Target, a UspA domain-containing protein from Bacilli: MKELTDFEVKIHRYNRILVAIDSDDFVSSKPAFEYACTTARLFDIPLGIVTVLETGDLNIFQTLSPDTLSDRRSEVAHLVDTYVEKAKAFGVLEVTPYLSEGKPGHVIVDTIIPEFKPDLVVVGSERKNNRSTIGSQAAHIVRYAPCSVIVVRN

Starting binder, a nanobody (VHH): QVQLVESGGGLVQAGGSLRLSCTASGYTLIDSNLAWYRQAPGKERELVAAIDSGGSTKYADSVKGRFTISRDNTKNTVSLQMDSLKPEDTAVYYCNARLRLGDSGIIWFFWGQGTQVTVSS

Computed backbone of the complex, before any changes:
Amino acid sequence: MKELTDFEVKIHRYNRILVAIDSDDFVSSKPAFEYACTTARLFDIPLGIVTVLETGDLNIFQTLSPDTLSDRRSEVAHLVDTYVEKAKAFGVLEVTPYLSEGKPGHVIVDTIIPEFKPDLVVVGSERKNNRSTIGSQAAHIVRYAPCSVIVVRN
Amino acid sequence: QVQLVESGGGLVQAGGSLRLSCTASGYTLIDSNLAWYRQAPGKERELVAAIDSGGSTKYADSVKGRFTISRDNTKNTVSLQMDSLKPEDTAVYYCNARLRLGDSGIIWFFWGQGTQVTVSS
């Protein structure tokens, strides 16, 4: 109890923010993206933007079709470029875009977080049957990320 | 289309050696940062070794002195020589390429399908 009694609140802020974007669901990603951009601008800190192309959802024939995979890669790359443009137009000075393939939650924890080294990860929620839920990929990030995580509900 | 294909995995006794290879198609690896990751059952995927386009290398502490990453740009390959193997090295090993693409210079992580390495005690 003496430690709590002598305690003083000190500033606690984040210094590097990573936002995860669902390439197939702008509506769910928008609040998380807006929060990350707002925070990055307010504190003048680096923003990382990541999306993950879910290649594990394709069957073996679709995986073996280079044209189908190339088209999806191009669409997602253009989408990520647009998010970067929006963040910079909003006043975020340092923006780093990432794209990977696989299971989003696993890739973000295993590869992107170690690469970008955020102290805050921002994720959106899903809407299923008119309710806001935490999806399995976001839940994985919350459980295993070595840093703070904010789930922004819509 | 970028594709990465791993080979060279298998079953080996503790103390033994394996050499993994990863070949790219649809892209020339010469300017890429390349890496090997591994994932043991029930664990997250972890970085094992990395080599940049200039040949500079990094290793996980658990494999330093035992594993050597190398690249052969003429064969469009990256390799992992694994010596003094331990049961703890048992995992699926994944080849990874880190590319800079797109109008904004997106950092893309491309992955192979993985190759199993099993080290028996």
């Amino acid at each position: 109890m003496k430690e709590l009694t002598d305690f003083e609140v000190k500033i606690h802020r984040y210094n590097r923010i990573l936002v995860a974007i669902d390439s197939d669901d702008f509506v769910s990603s928008k609040p998380a993206f807006e929060y990350a951009c707002t925070t990055a601008r307010l504190f003048d800190i680096p923003l990382g933007i990541v999306t993950v192309l879910e290649t594990g959802d394709l069957n073996i024939f679709q995986t073996l079709s280079p044209d189908t995979l190339s088209d999806r890669r191009s669409e997602v790359a253009h989408l990520v470029d647009t998010y970067v443009e929006k963040a910079k137009a909003f006043g975020v000075l340092e923006v780093t875009p990432y794209l990977s393939e696989g299971k989003p939650g696993h890739v973000i924890v295993d590869t992107i977080i170690p690469e970008f080294k955020p102290d805050l990860v921002v994720v959106g929620s899903e809407r299923k049957n008119n309710r806001s839920t935490i999806g399995s990929q976001a839940a994985h990030i919350v459980r295993y990320a070595p840093c703070s995580v904010i789930v922004v509900r819509n | 289309q970028v594709q990465l294909v791993e080979s060279g995995g298998g079953l080996v006794q503790a103390g033994g050696s394996l050499r993994l290879s990863c070949t790219a198609s649809g892209y020339t690896l010469i300017d890429s940062n390349l890496a090997w990751y591994r994932q043991a059952p029930g664990k997250e995927r972890e970085l094992v070794a990395a080599i940049d386009s200039g040949g500079s290398t990094k290793y996980a502490d658990s494999v330093k002195g035992r594993f050597t990453i190398s690249r052969d740009n003429t064969k469009n390959t990256v390799s992992l020589q694994m010596d003094s193997l331990k049961p703890e090295d048992t995992a699926v090993y994944y080849c990874n390429a880190r590319l800079r693409l797109g109008d904004s210079g997106i950092i893309w992580f491309f992955w192979g399908q993985g190759t199993q390495v099993t080290v028996s005690s």

The site spans a target strand, Thr96 to Glu101, and nearby helices bearing Arg73, Ala77, Val80, Asp81, Thr111, Ile112 and Glu115. The binder's CDR3 loop lies along the strand, with framework contacts alongside. Numbering is sequential along each chain and follows no antibody scheme. All structures and outcomes here are computed, and none is confirmed by experiment. Each mutant alters the running best, initially the starting binder, and is compared with it.

## Mutant 1

Q: Do threonine in place of Asn33, lysine in place of Arg98 and proline in place of Gly105 make a better binder?

A: Yes, in the prediction, and all three carry forward. Position 33, in CDR1, makes no stable contact either way. In CDR3, Lys98 preserves arginine's salt bridge to target Glu115, and Pro105 rests against target Pro97, which glycine only grazed. Binder Asp103 no longer crowds the like-charged target Asp81, though binder Ser104 loses some contacts. Proline may stiffen the loop, but no single substitution can be credited.

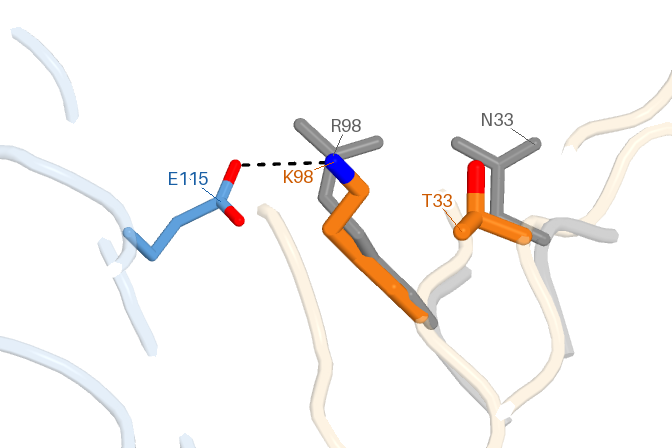
Lysine in place of Arg98 and threonine in place of Asn33, with target Glu115; close-ups show old side chains gray, new ones orange and target residues blue. Each close-up shows one of several predicted models, with close polar atoms joined by dashes; a bond that most other predictions lack is treated as absent in the text.

## Mutant 2

Q: With glutamate in place of Phe109, in CDR3, is binding stronger or weaker?

A: Much weaker, as modelled, with no reliable pose. Phenylalanine nestles among target Tyr98, Ser100, Thr111, Ile112 and Glu115, while its backbone hydrogen-bonds to target Leu99. Glutamate probably suits this partly hydrophobic pocket poorly, removing the ring and bringing negative charge near Glu115.

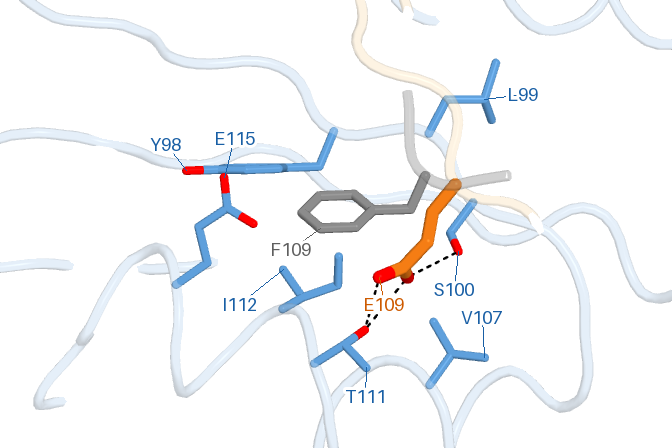
Glutamate in place of Phe109, with target Tyr98, Thr111, Ile112 and Glu115.

## Mutant 3

Q: Is the mutant with asparagine in place of Ile106, in CDR3, expected to keep, gain or lose binding?

A: It is likely to lose a great deal, and the model cannot place it with confidence. Isoleucine fits against target Ala77, Val80, Pro97 and Leu99, all nonpolar. A polar amide would presumably shed water there without finding good hydrogen-bond partners.

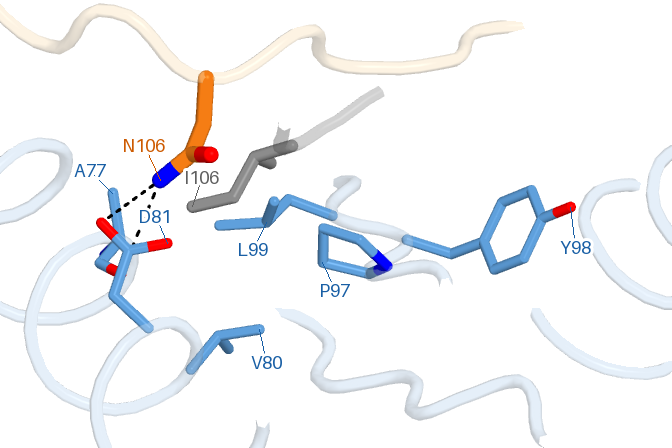
Asparagine in place of Ile106, with target Ala77, Val80, Pro97 and Leu99.

## Mutant 4

Q: Do threonine in place of Ile107, leucine in place of Trp108 and tyrosine in place of Phe109 improve the binder?

A: No, it is predicted to be far worse, with no dependable pose. In the running best, these CDR3 residues pair with the target strand: Ile107 makes backbone hydrogen bonds to target Pro97 and Leu99 and leans on Tyr98, Trp108 covers target Arg73 and Leu99, and Phe109 fills its pocket. Smaller side chains at 107 and 108 may undermine that pairing, but the effects cannot be separated.

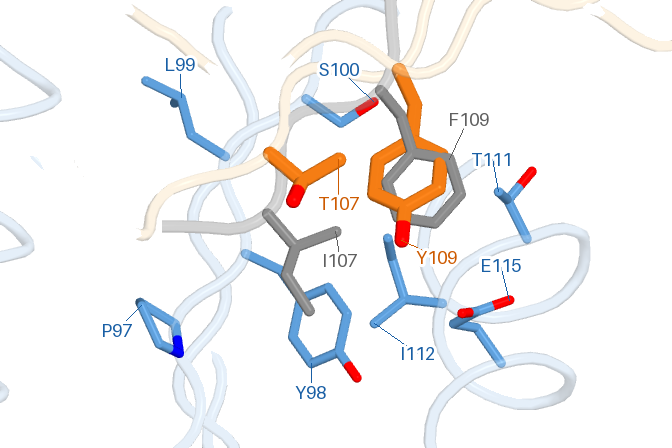
Tyrosine in place of Phe109 and threonine in place of Ile107, with target Pro97, Tyr98, Leu99 and Ile112.

## Mutant 5

Q: If phenylalanine stands in place of Trp108, would you call the result stronger or weaker?

A: Much weaker, by prediction. Phenylalanine still meets target Leu99 but loses target Arg73. Tryptophan's larger ring system seems necessary to span both, and aromatic character alone falls short.

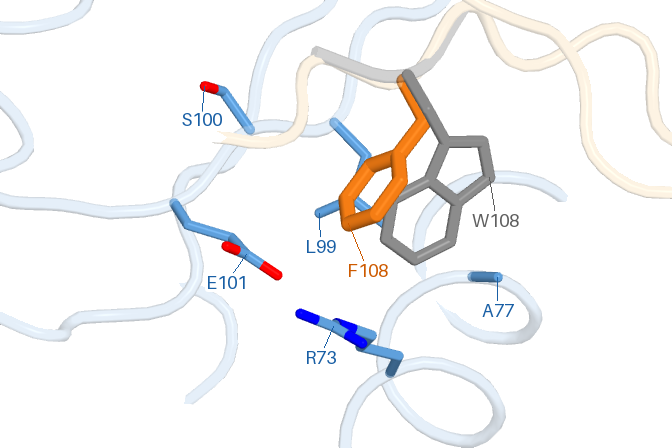
Phenylalanine in place of Trp108, with target Arg73 and Leu99.

## Mutant 6

Q: Should asparagine in place of Lys58, in CDR2, keep, gain or lose binding?

A: A gain is predicted, and this mutant becomes the running best. The substitution removes a positive charge, but neither side chain consistently touches the target, so the contacts leave the gain unexplained.

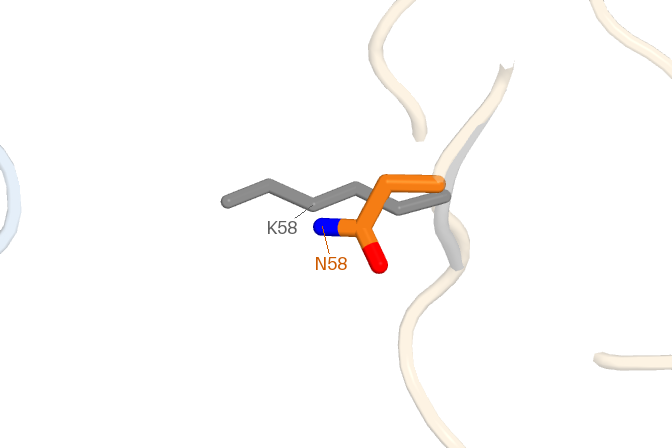
Asparagine in place of Lys58, with no target residue close enough to draw.

## Mutant 7

Q: Do lysine in place of Asn58, glycine in place of Pro105 and serine in place of Phe109 make a better binder?

A: No, a far worse one in the model. Position 58 stays clear of the target, glycine only brushes target Pro97, and serine gives up phenylalanine's pocket packing and backbone pairing. The binder shifts, losing framework contacts with target Arg73 and Phe61, and its Asp103 again nears target Asp81. The emptied pocket is a plausible cause, though two earlier substitutions are also undone.

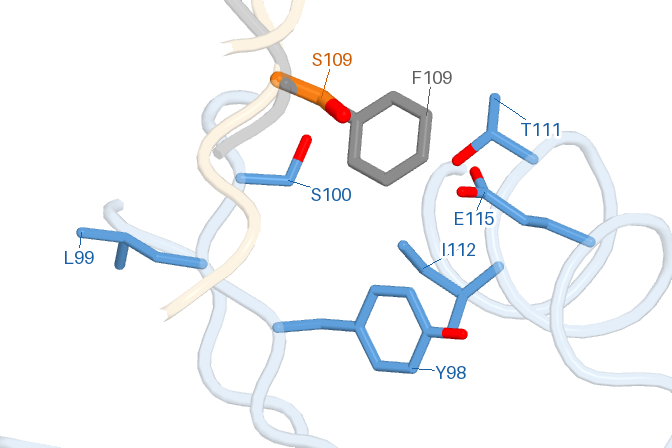
Serine in place of Phe109, with target Tyr98, Leu99, Ser100 and Ile112.

## Mutant 8

Q: With serine in place of Thr28, in CDR1, and methionine in place of the binder's Leu99, in CDR3, is binding stronger or weaker?

A: Stronger, as computed, and both join the running best. Neither position holds a lasting target contact before or after, although binder Gln1 now lies against target Leu69. Any benefit seems indirect and cannot be assigned to either substitution.

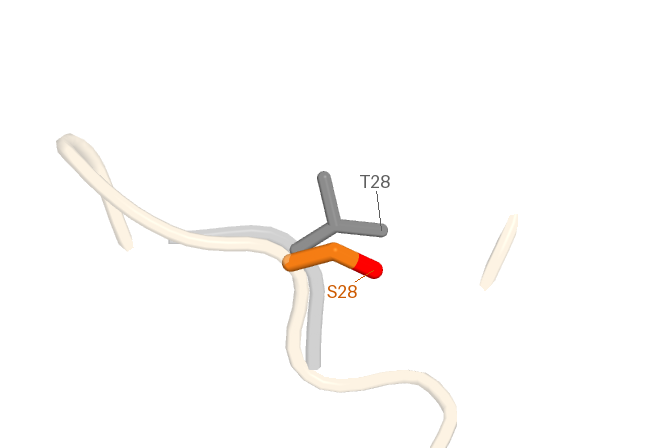
Serine in place of Thr28, with no target residue near enough to show.

## Mutant 9

Q: What is expected of leucine in place of Ile106, serine in place of Ile107 and isoleucine in place of Phe110, all in CDR3?

A: A large predicted loss, with no trustworthy pose. Previously, Ile106 filled its nonpolar patch, Ile107 lay on target Tyr98 and Phe110 on target Arg73. Leucine moves a branch, serine removes hydrophobic surface and isoleucine removes a ring, so any of them could contribute.

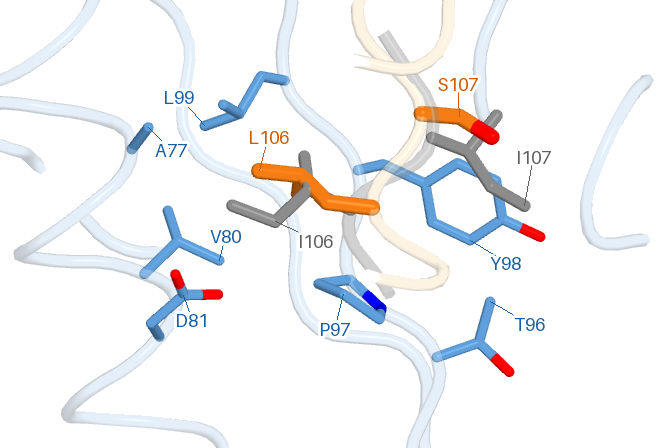
Leucine in place of Ile106 and serine in place of Ile107, with target Ala77, Val80, Tyr98 and Leu99.

## Mutant 10

Q: Does valine in place of Phe110 make this a better binder?

A: No, the prediction is far worse. Valine scarcely reaches target Arg73 or Glu101, and framework contacts with target Leu69, Asp110 and Asn59 are lost, although binder Ser104 gains a hydrogen bond to target Asp81. A flat ring probably suits arginine's long, positively charged side chain better than a short branched group does.

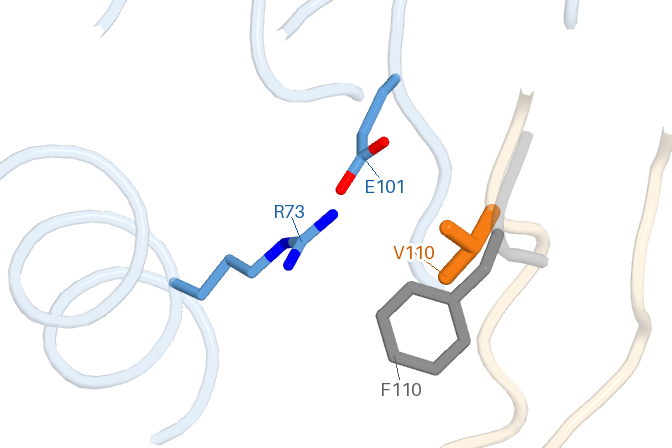
Valine in place of Phe110, with target Arg73 and Glu101.

## Mutant 11

Q: With glycine in place of Pro105 and serine in place of Phe109, would you expect stronger or weaker binding?

A: Much weaker is the prediction. As in mutant 7, contact with target Pro97 fades, the pocket empties and the binder shifts, losing framework contacts. Asn58 is retained this time, so this pair suffices for a large loss, though their shares remain unknown.

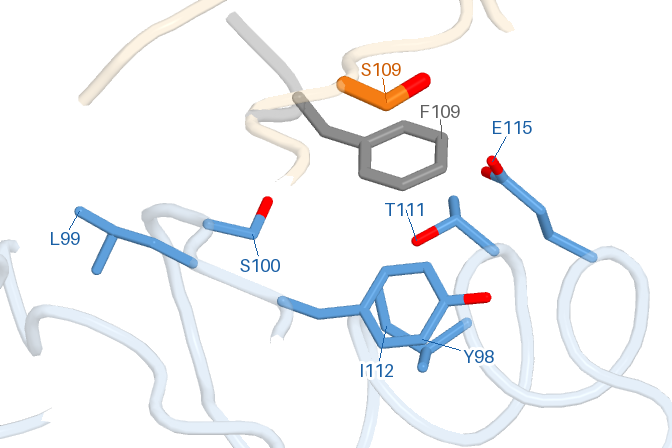
Serine in place of Phe109, with target Tyr98, Thr111, Ile112 and Glu115.

## Mutant 12

Q: Are asparagine in place of Ser104, tyrosine in place of Pro105 and leucine in place of Ile106 likely to keep, gain or lose binding?

A: A heavy loss is predicted, and the pose is uncertain. In this CDR3 stretch, Ser104 only skimmed target Asp81, while Pro105 and Ile106 both met target Pro97. Tyrosine adds bulk and frees the backbone, and leucine may fit the nonpolar patch differently, but none is tested alone.

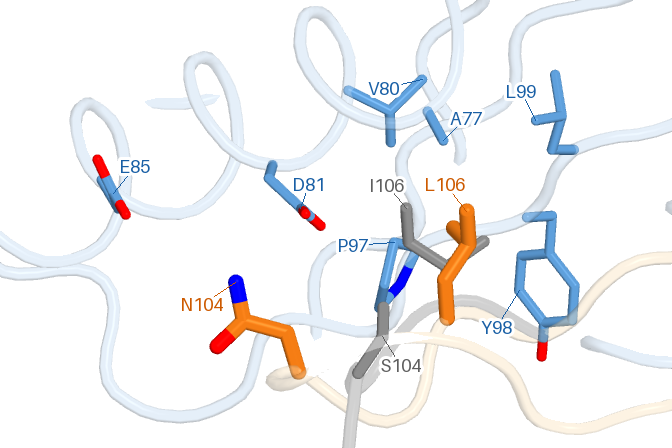
Leucine in place of Ile106 and asparagine in place of Ser104, with target Ala77, Val80, Asp81 and Pro97.

## Mutant 13

Q: Do asparagine in place of Ile106, glutamate in place of Trp108 and isoleucine in place of Phe110 improve the binder?

A: No, it is modelled as far worse, without a convincing pose. Polar groups replace two side chains that covered target Leu99, and both rings beside target Arg73 disappear. Glutamate could in principle pair with that arginine, but there is no sign of rescue. Asn106 alone already brought a large predicted loss.

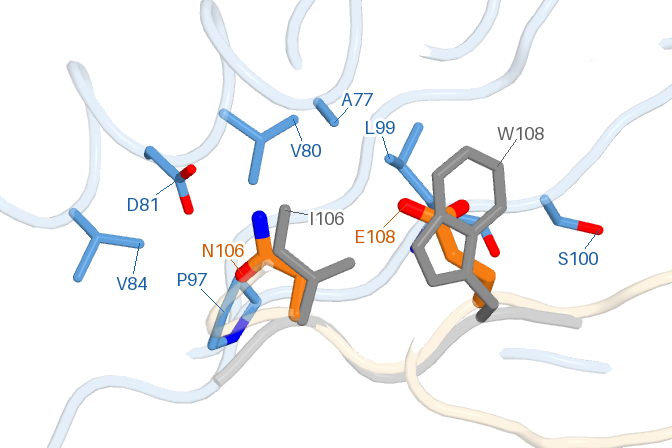
Asparagine in place of Ile106 and glutamate in place of Trp108, laid onto the earlier pose, with target Ala77, Val80 and Leu99.

## Mutant 14

Q: With just isoleucine in place of Phe110, is the binder stronger or weaker?

A: Weaker, as predicted, though less severely than with valine. Isoleucine only grazes target Arg73 and Glu101. The framework gains contacts with target His140 and Glu101 but loses those with Leu69 and Asn59. The extra carbon may help a little without replacing the ring.

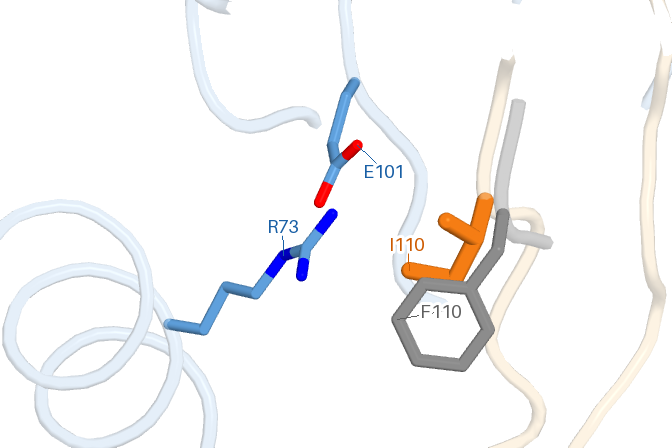
Isoleucine in place of Phe110, with target Arg73 and Glu101.

## Mutant 15

Q: Should leucine in place of Ile107 and glutamine in place of Trp108 keep, gain or lose binding?

A: They are expected to lose much of it, and no credible pose emerges. Leucine favors a strand conformation less than isoleucine does, and glutamine lacks the broad face that covered target Arg73 and Leu99. Mutant 5 makes the missing tryptophan a likely cause, while leucine's part is unresolved.

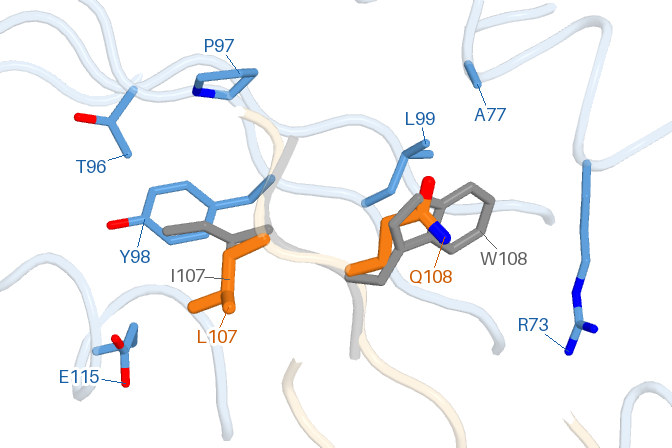
Leucine in place of Ile107 and glutamine in place of Trp108, laid onto the earlier pose, with target Arg73, Tyr98 and Leu99.

## Mutant 16

Q: Do glycine in place of Pro105, tyrosine in place of Phe109 and asparagine in place of Phe110 make a better binder?

A: No, a much worse one by prediction. Tyrosine keeps phenylalanine's pocket contacts and backbone pairing, but glycine hardly meets target Pro97 and asparagine hardly meets target Arg73. Binder Lys98 also stops packing against target Glu115. The contacts point more toward positions 105 and 110, without proving tyrosine harmless.

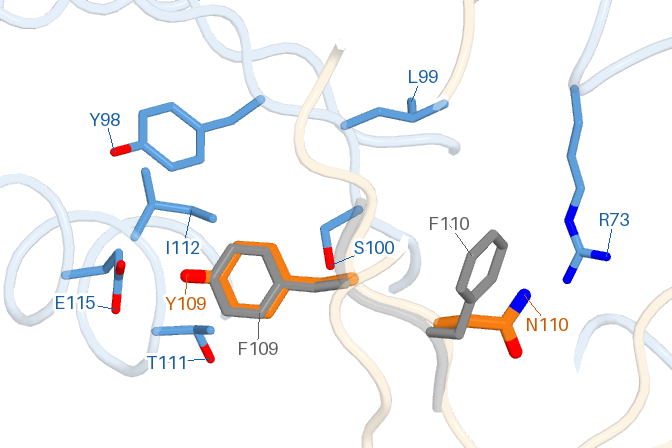
Tyrosine in place of Phe109 and asparagine in place of Phe110, with target Arg73, Tyr98 and Ile112.

## What the target wants

The best design overall is mutant 8, carrying Ser28, Thr33, Asn58, Lys98, Met99 and Pro105. It is predicted to bind far better than the starting binder, with a confidently modelled interface.

Its sequence: QVQLVESGGGLVQAGGSLRLSCTASGYSLIDSTLAWYRQAPGKERELVAAIDSGGSTNYADSVKGRFTISRDNTKNTVSLQMDSLKPEDTAVYYCNAKMRLGDSPIIWFFWGQGTQVTVSS

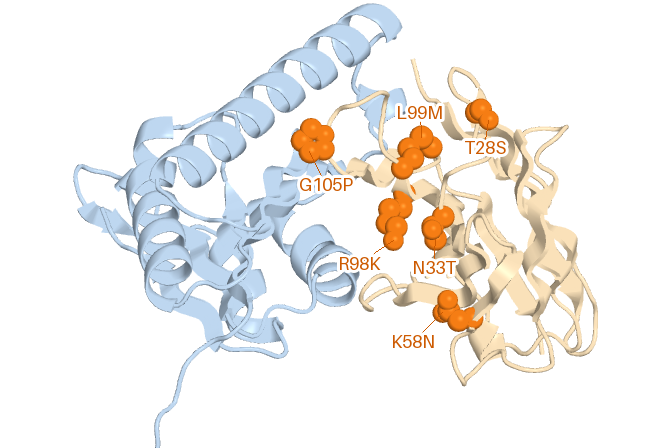
The final complex, with the target pale blue, the binder pale orange and side chains that differ from the start as orange spheres.

The predictions favor a CDR3 that pairs its backbone with the target strand at binder positions 107 and 109 and packs large hydrophobic side chains on both sides. They favor isoleucine at 106 for the nonpolar patch around target Val80, tryptophan at 108 across target Arg73 and Leu99, phenylalanine at 109 in the pocket by target Ile112, and phenylalanine at 110 against target Arg73. Binder Ile107, Pro105 and the positively charged Lys98 facing target Glu115 also belong to the favored design, though none is changed alone.

The predictions disfavor polar, charged or smaller replacements across binder positions 106 to 110, where even phenylalanine for tryptophan is costly. The modelled gains come from mutants that leave this stretch intact and alter its edges or positions away from the target.